The target is a putative Rad60/SUMO-like, ubiquitin-related domain from the sunflower, Helianthus annuus. Its site spans two strands, the N-terminal tail, an acidic loop and part of a helix. The binder is an antibody Fv. All structures and binding outcomes described here are computed predictions, not experimental measurements.

Target sequence: MDNKISESGDSIKVIVKDQHDVKMYFMMKKDVPVKKLLLDYCRRQRLVFREVNFLLNGSRFQPHLTPNELEMETGDEFEAMSPVLGGAGA

Starting design: VH: EVQLQESGPGLVQPSQSLSITCTVSGFSLSRYEVHWVRQSPGKGLEWLGVILARGKAHYNAAFISRLSISKDNSKSQVFFKMNSLQTNDTAIYFCVRDNGTYLVLHYWGQGTLVTVSA VL: DVLMTQTPLSLPVSLGDQASISCRSSQTLLMFGYGDALEWYLQKPGQSPKLLIYKASNRASGVPDRFSGSGSGTDFTLKISRVEAADLGVYYCFQNLVYPFTFGGGTKLEIK

Computed backbone of the complex, before any changes:
């Protein structure tokens, strides 16, 4: 069977999870800034991007970088952390 | 012409280790992922793990304590090693290339039968 | 782990019949920007599995249009509109969203 599936290595599967370990799965292109994905996540979750602290595999990162520049691979996780939703009391 | 071929021991004694080599051609391991799947009469098809193009592996949690997957890009070989085999590990073991990053299991090896018997 | 439940386990048919196979997942398989991470495979005797359907409803290259996939979220169906002898074998659904990736238990399509 000649399979011409064009879902090429130009995209990766990325996970964004909240502070309650609720995960959403996204497909994104490796040459597009990760901020685009994070803005899409915030829109779907009715969050304001500037109010959310995102970690990539537990570390800080620059949101304007692409998956290629961040050396991301399929299965990498962003963690969405909001001081209002997940703050440790005052 | 993408090809994958598994080479394994055939027969393994209980408690011993299993090593299978998957030799690939028609593509570069630096650009594609290779998955491992087994098929047994009792459990059907089971996904065991994957080694990504950049060399990171992900494992089925049921096997993570005894399974390692590695590769040598220059030799076009992927290595599967599983420790502490028991009789219920008897299965046909496949290496499988995806068709991109979406983990579609498109190019399958022929499979190698591994029998675990005293 | 995501449980993939296929029904029926065995599906006897006459050639030319319509066949329908169900697959249900224990959680949603939706991946935003992609679709449902649900695939269908056919394994004929003595062969490796072969991809039929990806993204729940997309036929792989070379797969006849009598095969159709449908469903979303957690409930998926594979239909074969006119079964031919070449279609006999075991059908598996497969999710590739959540590690570990998991297969359904299989549905054997066989002549009645």
């Amino acid at each position: 069977m000649d399979n011409k599936i064009s879902e090429s290595g130009d995209s990766i599967k990325v996970i964004v999870k909240d502070q309650h370990d609720v995960k959403m799965y996204f497909m994104m292109k490796k040459d597009v800034p990760v901020k685009k994905l994070l803005l899409d996540y915030c829109r779907r979750q009715r969050l304001v991007f500037r109010e959310v602290n995102f970690l990539l595999n537990g570390s800080r990162f620059q949101p304007h970088l692409t998956p290629n520049e961040l050396e991301m691979e399929t299965g990498d996780e962003f963690e969405a952390m909001s001081p209002v939703l997940g703050g440790a009391g005052a | 012409e993408v090809q994958l071929q598994e080479s394994g021991p055939g027969l393994v004694q209980p408690s011993q280790s299993l090593s299978i080599t998957c030799t690939v051609s028609g593509f570069s391991l630096s650009r594609y992922e290779v998955h491992w799947v087994r098929q047994s009469p009792g459990k059907g098809l089971e996904w065991l793990g994957v080694i990504l193009a950049r060399g990171k592996a992900h494992y089925n949690a049921a096997f993570i304590s005894r399974l390692s997957i590695s590769k040598d890009n220059s030799k076009s070989q992927v290595f599967f090693k599983m420790n502490s085999l028991q009789t219920n590990d008897t299965a046909i073991y496949f290496c499988v290339r995806d068709n991109g990053t979406y983990l579609v299991l498109h190019y399958w090896g022929q499979g190698t039968l591994v029998t675990v018997s005293a | 782990d995501v449980l993939m439940t296929q029904t029926p386990l065995s599906l006897p048919v006459s050639l030319g019949d319509q066949a329908s196979i169900s697959c249900r997942s224990s959680q949603t398989l939706l991946m935003f920007g992609y679709g449902d991470a649900l695939e269908w495979y056919l394994q004929k005797p003595g062969q490796s599995p072969k991809l039929l359907i990806y993204k729940a409803s997309n036929r792989a290259s070379g797969v006849p249009d009598r095969f159709s996939g449908s469903g979303s979220g957690t409930d998926f169906t594979l239909k074969i509109s006119r079964v031919e002898a070449a279609d006999l074998g075991v059908y598996y659904c497969f999710q590739n969203l959540v590690y570990p990736f998991t297969f359904g238990g299989g549905t054997k399509l066989e002549i009645k």

Numbering is sequential along each chain. The prefixes H: and L: mark the binder's heavy and light chains, and unprefixed residues belong to the target.

In the starting design, which is the first lead, L:Met31 and L:Phe32 lie along the Met24–Met27 strand. Light-chain CDR3 meets Lys13 and Tyr25, H:Arg54 forms salt bridges with Glu71 and Glu73, and heavy-chain CDR3 hydrogen-bonds to Glu7, Ser8 and Ser11.

## Variant 1

With H:Tyr102→Met, L:Tyr34→Arg and L:Phe101→Leu, predicted affinity falls far below that of the starting design. The original rings respectively hydrogen-bond to Glu7, rest on Met27 and graze Lys13. The variant cannot be placed reliably, so its contacts offer no explanation.

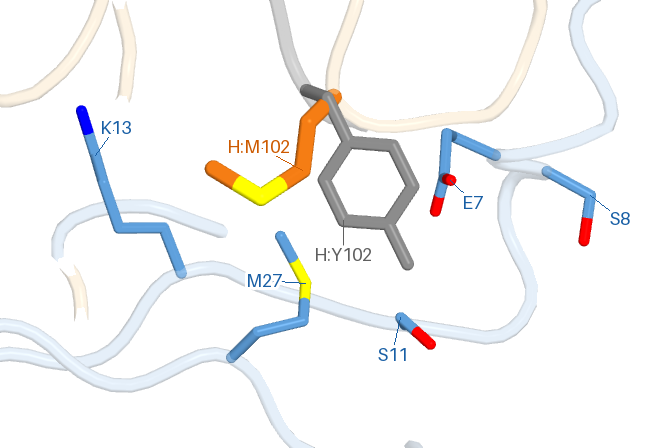
H:Tyr102→Met laid onto the earlier pose, with the old side chain gray, the new one orange, and target residues Glu7, Ser8, Ser11, Lys13 and Met27 blue. The close-ups each come from a single predicted structure, whose polar contacts are dashed; a bond that most other predictions lack is treated as absent in the text.

## Variant 2

For the L:Tyr34→Phe and L:Lys55→Arg variant, computed affinity declines sharply, and no dependable pose emerges. L:Tyr34 originally lies against Met27, whereas L:Lys55 has no stable partner. The tyrosine hydroxyl may therefore matter, although its removal is not tested alone.

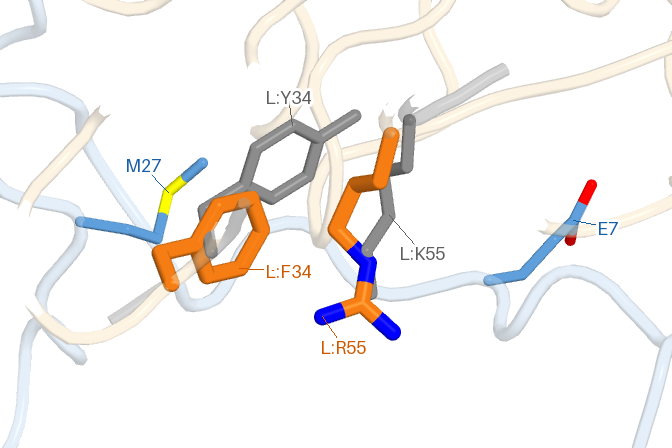
L:Tyr34→Phe and L:Lys55→Arg, with Glu7 and Met27.

## Variant 3

Predicted binding after H:Glu33→Gln and H:Tyr102→Trp is far worse than that of the current lead. H:Gln33, like the glutamate, only brushes Thr74. The tryptophan trades a hydrogen bond to Glu7 for packing against Ile5 and Met27, and the pose shifts, perhaps to accommodate the larger ring.

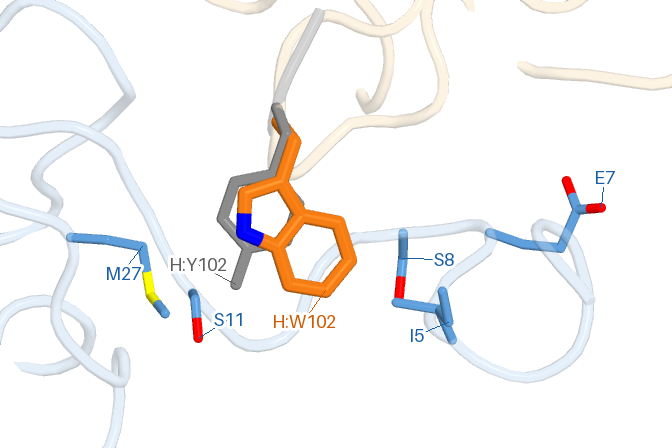
H:Tyr102→Trp, with Ile5, Glu7 and Met27.

## Variant 4

What H:Arg54→Ile and H:Gly100→Arg produce is weaker predicted binding. Isoleucine cannot keep the salt bridges to Glu71 and Glu73, and the new arginine hardly reaches Lys13 and Thr74. The binder moves, pairing H:Glu33 with Lys13 but lifting H:Leu52 off Glu73. The acidic loop seems to favor a positive partner.

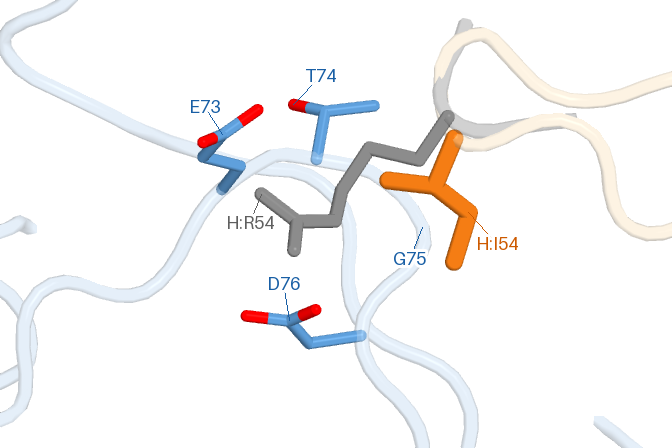
H:Arg54→Ile beside Glu73 to Asp76, with the old binder laid onto the new pose.

## Variant 5

H:Lys56→Arg and L:Val98→Glu appear to improve modelled binding, and both enter the current lead. Where lysine only skims the acidic loop, arginine forms a salt bridge with Asp76, although H:Arg54 loses its bridge to Glu73. The glutamate preserves valine's packing against Tyr25 and adds a hydrogen bond to it. Either substitution could account for the gain.

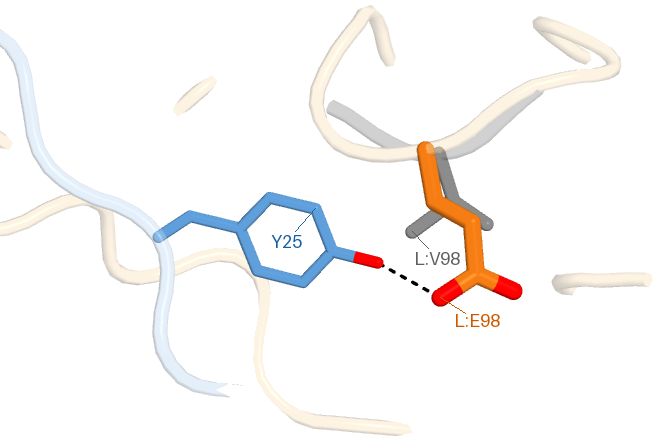
L:Val98→Glu, with Tyr25.

## Variant 6

With H:Thr101→Val and L:Gly33→Asn, predicted affinity declines from the current lead. Valine lacks the hydroxyl that bonds to Ser8, though it packs against Ser6 and Ser8 and makes a backbone bond to the latter. The asparagine only grazes Phe26, Met27 and Asp40, apparently offering little compensation.

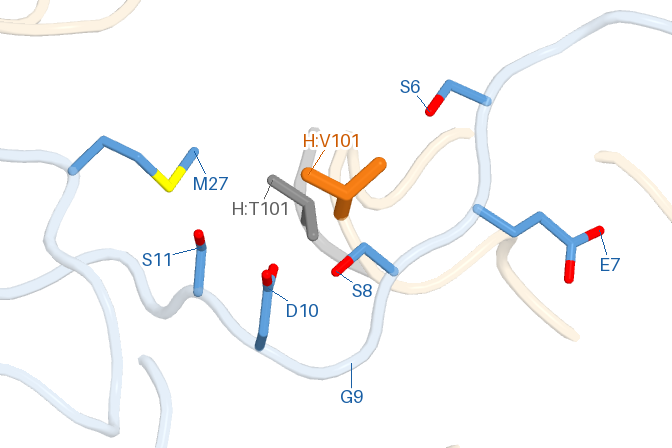
H:Thr101→Val, with Ser6 to Ser11 and Met27.

## Variant 7

For the L:Met31→Asp and L:Leu97→Arg variant, computed affinity drops steeply. In the current lead, the methionine nestles among Lys13, Tyr25, Phe26 and Met27, and the leucine also covers Tyr25. Charged replacements probably suit this largely nonpolar patch poorly, but there is no reliable pose to confirm it.

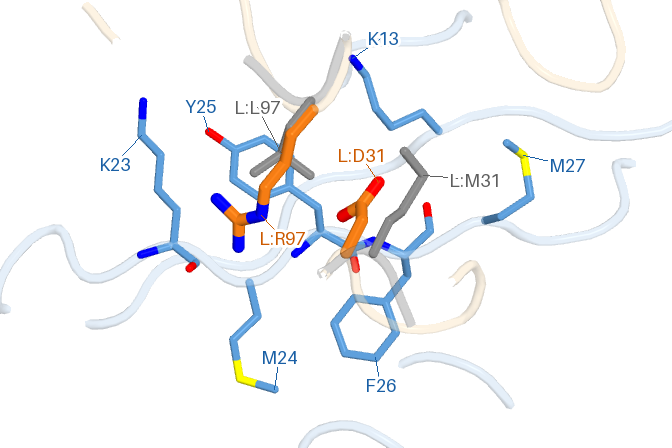
L:Met31→Asp and L:Leu97→Arg laid onto the earlier pose, with Lys13 and Lys23 to Met27.

## Variant 8

Predicted binding after H:Ala53→Ile, H:Gly100→Asn and L:Gly33→Asn is better than that of the current lead, and all three are retained. Each replaces a residue with little or no contact. The H:Ile53 backbone bonds to Glu73, while H:Asn100 bonds to Asp10 and, through its backbone, to Glu7 and Ser11. L:Asn33 now hydrogen-bonds to Asp40, which it only grazes in variant 6, suggesting that its role depends on the accompanying substitutions.

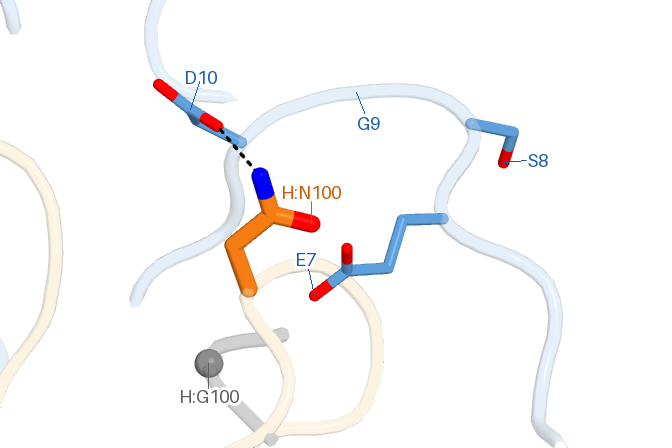
H:Gly100→Asn, with Glu7, Ser8, Gly9 and Asp10.

## Variant 9

What L:Phe32→Tyr and L:Asn96→Ser produce is tighter predicted binding, so both are carried forward. The ring still rests on Met24, Phe26 and Arg44, with its backbone bonded to Tyr25 and Met27, and the serine keeps the backbone bond to Lys13. H:Leu103 gains packing against Ser11, but these nearly unchanged contacts do not clearly explain the improvement.

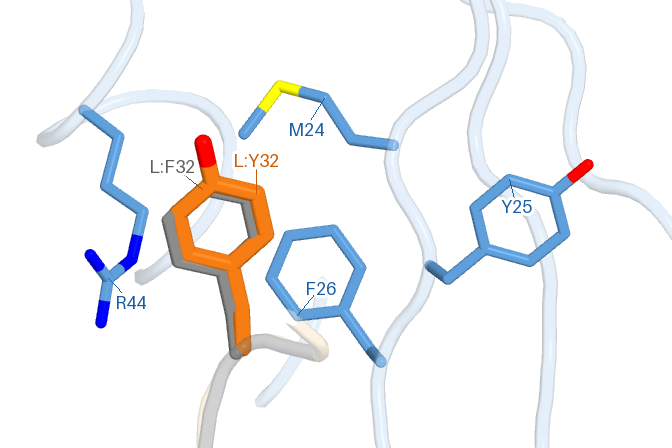
L:Phe32→Tyr, with Met24, Tyr25, Phe26 and Arg44.

## Variant 10

H:Tyr32→Lys and H:Arg56→Asn appear to impair modelled binding. The lysine gives up tyrosine's packing and hydrogen bond with Glu7 and scarcely reaches Asp10, while the shorter, neutral asparagine loses the Asp76 salt bridge. Positive charge near the acidic stretch of the tail seems a poor replacement for these specific contacts.

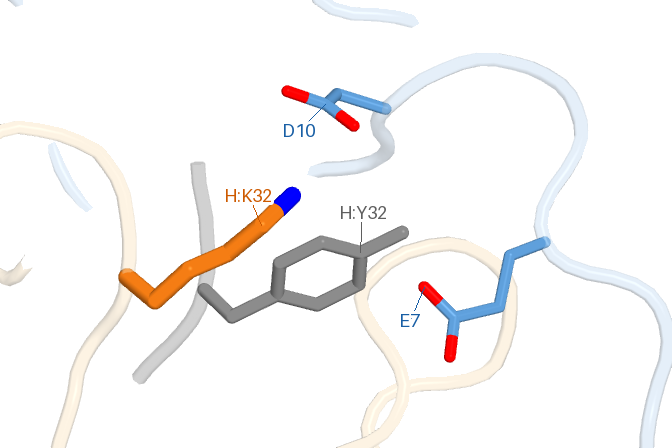
H:Tyr32→Lys, with Glu7 and Asp10.

## Variant 11

With H:Leu103→Thr and L:Ser61→Glu, predicted affinity shows a large decline. The leucine fits against Ser11, Ile12, Lys13 and Met27, whereas the smaller, more polar threonine makes no lasting contact. L:Glu61 loses serine's packing and backbone bond with Lys4, despite its complementary charge. Close fit may matter more than charge here.

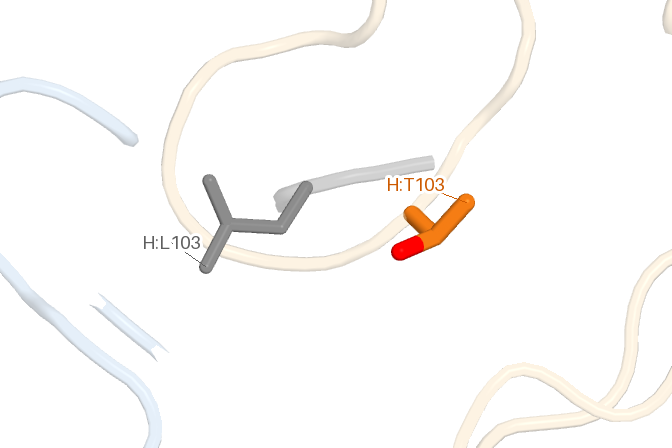
H:Leu103→Thr, with the old binder laid onto the new pose.

## Variant 12

For the H:Arg97→Tyr and L:Asn33→Ile variant, computed affinity falls greatly. Tyrosine loses the salt bridge to Glu7, and the isoleucine side chain cannot hydrogen-bond to Asp40. H:Tyr32 and H:Asn99 also lose tail contacts, suggesting that a wider network loosens.

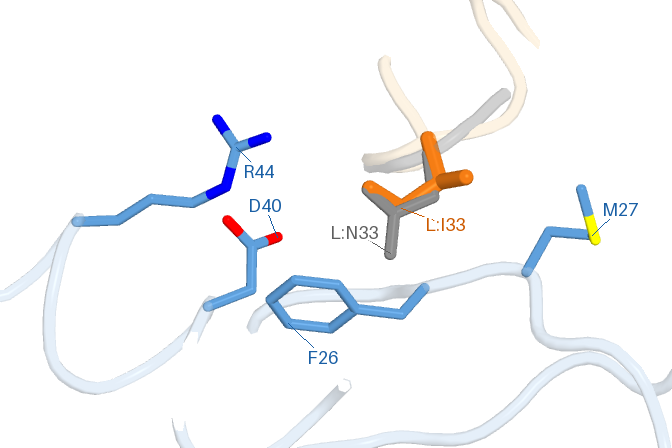
L:Asn33→Ile, with Phe26, Met27, Asp40 and Arg44.

## Variant 13

Predicted binding after H:Arg97→Thr, H:Asn99→Arg and L:Leu97→Ser is far worse than that of the current lead. The Glu7 salt bridge again disappears, and the pose shifts. Where H:Asn99 contacts Ile5, Ser6 and Glu7, arginine brings a probably repulsive charge close to Lys4. Serine retains little of leucine's contact with Tyr25.

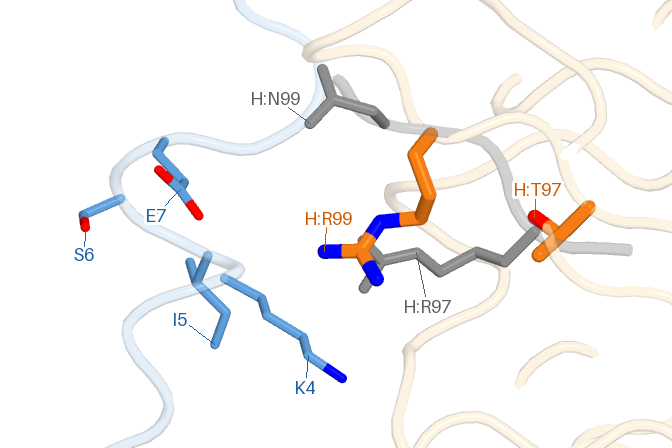
H:Asn99→Arg and H:Arg97→Thr, with Lys4 to Glu7.

## Variant 14

What H:Arg56→Lys and H:Tyr102→Phe produce is weaker predicted binding. The phenylalanine lies against Ser11 and Met27 instead of Ile5. Lysine keeps the positive charge but loses the Asp76 bridge, which, together with variants 5 and 10, suggests that arginine's reach and geometry matter.

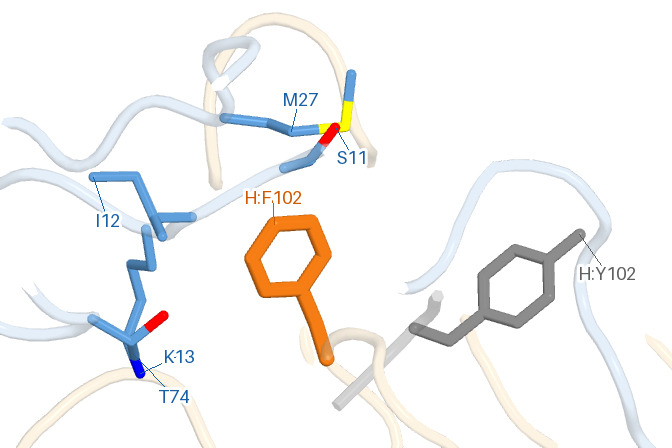
H:Tyr102→Phe near Ser11, Lys13 and Met27, with the old binder laid onto the new pose.

## Variant 15

H:Tyr102→His and L:Phe101→Tyr appear to improve modelled binding, and both join the current lead. Histidine only brushes Ile5, against which the larger ring rests. The added hydroxyl of L:Tyr101 turns a marginal contact with Lys13 into a hydrogen bond, a plausible source of the gain, though neither substitution is isolated.

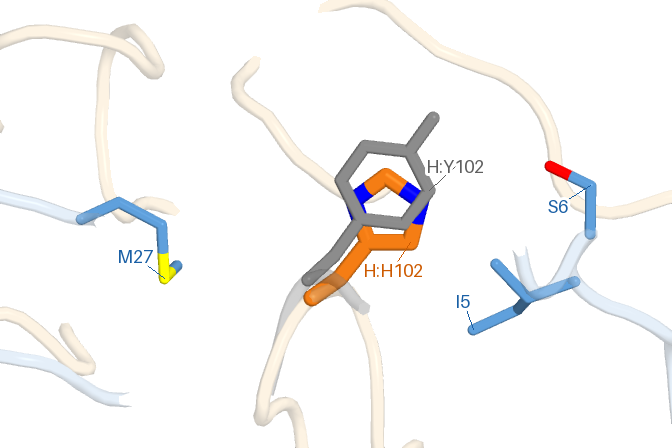
H:Tyr102→His, with Ile5, Ser6 and Met27.

## Variant 16

With L:Leu30→Gln and L:Tyr32→Asn, predicted affinity drops far below that of the current lead. Glutamine, like leucine, merely grazes Tyr25. Asparagine keeps the backbone pairing and adds hydrogen bonds to Tyr25 and Arg44, but no longer covers Met24. The pose shifts and heavy-chain bonds to Glu7 and Asp10 break, so the ring may help orient the whole Fv.

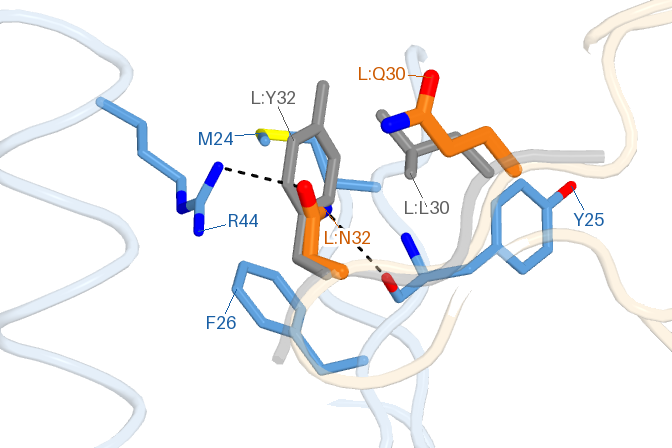
L:Tyr32→Asn and L:Leu30→Gln, with Met24, Tyr25, Phe26 and Arg44.

## The resulting design and the target's preferences

Variant 15 is the best design overall and is predicted to bind far better than the start. It carries H:Ala53→Ile, H:Lys56→Arg, H:Gly100→Asn, H:Tyr102→His, L:Phe32→Tyr, L:Gly33→Asn, L:Asn96→Ser, L:Val98→Glu and L:Phe101→Tyr.

Final design: VH: EVQLQESGPGLVQPSQSLSITCTVSGFSLSRYEVHWVRQSPGKGLEWLGVILIRGRAHYNAAFISRLSISKDNSKSQVFFKMNSLQTNDTAIYFCVRDNNTHLVLHYWGQGTLVTVSA VL: DVLMTQTPLSLPVSLGDQASISCRSSQTLLMYNYGDALEWYLQKPGQSPKLLIYKASNRASGVPDRFSGSGSGTDFTLKISRVEAADLGVYYCFQSLEYPYTFGGGTKLEIK

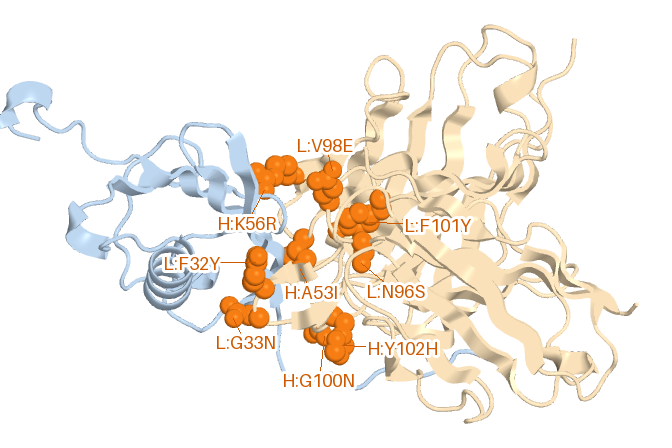
The final complex, with the target pale blue, the binder pale orange and side chains that differ from the start as orange spheres.

Because substitutions always come in groups, preferences at single positions remain inferences. On the strands, the predictions favor nonpolar packing from L:Met31, L:Leu97 and H:Leu103, an aromatic ring as in L:Tyr32, and retention of L:Tyr34. Around this patch they favor hydrogen bonds from L:Asn33 to Asp40, L:Glu98 to Tyr25 and L:Tyr101 to Lys13.

The acidic residues are best matched by arginines, with H:Arg54 facing Glu71, H:Arg56 facing Asp76 and H:Arg97 facing Glu7. The neutral, polar H:Tyr32, H:Asn99, H:Asn100, H:Thr101 and L:Ser61 help hold the tail. The predictions disfavor replacing those arginines, putting charged or small polar residues at the packing positions, crowding a tryptophan into the place of H:His102, and bringing positive charge close to Lys4.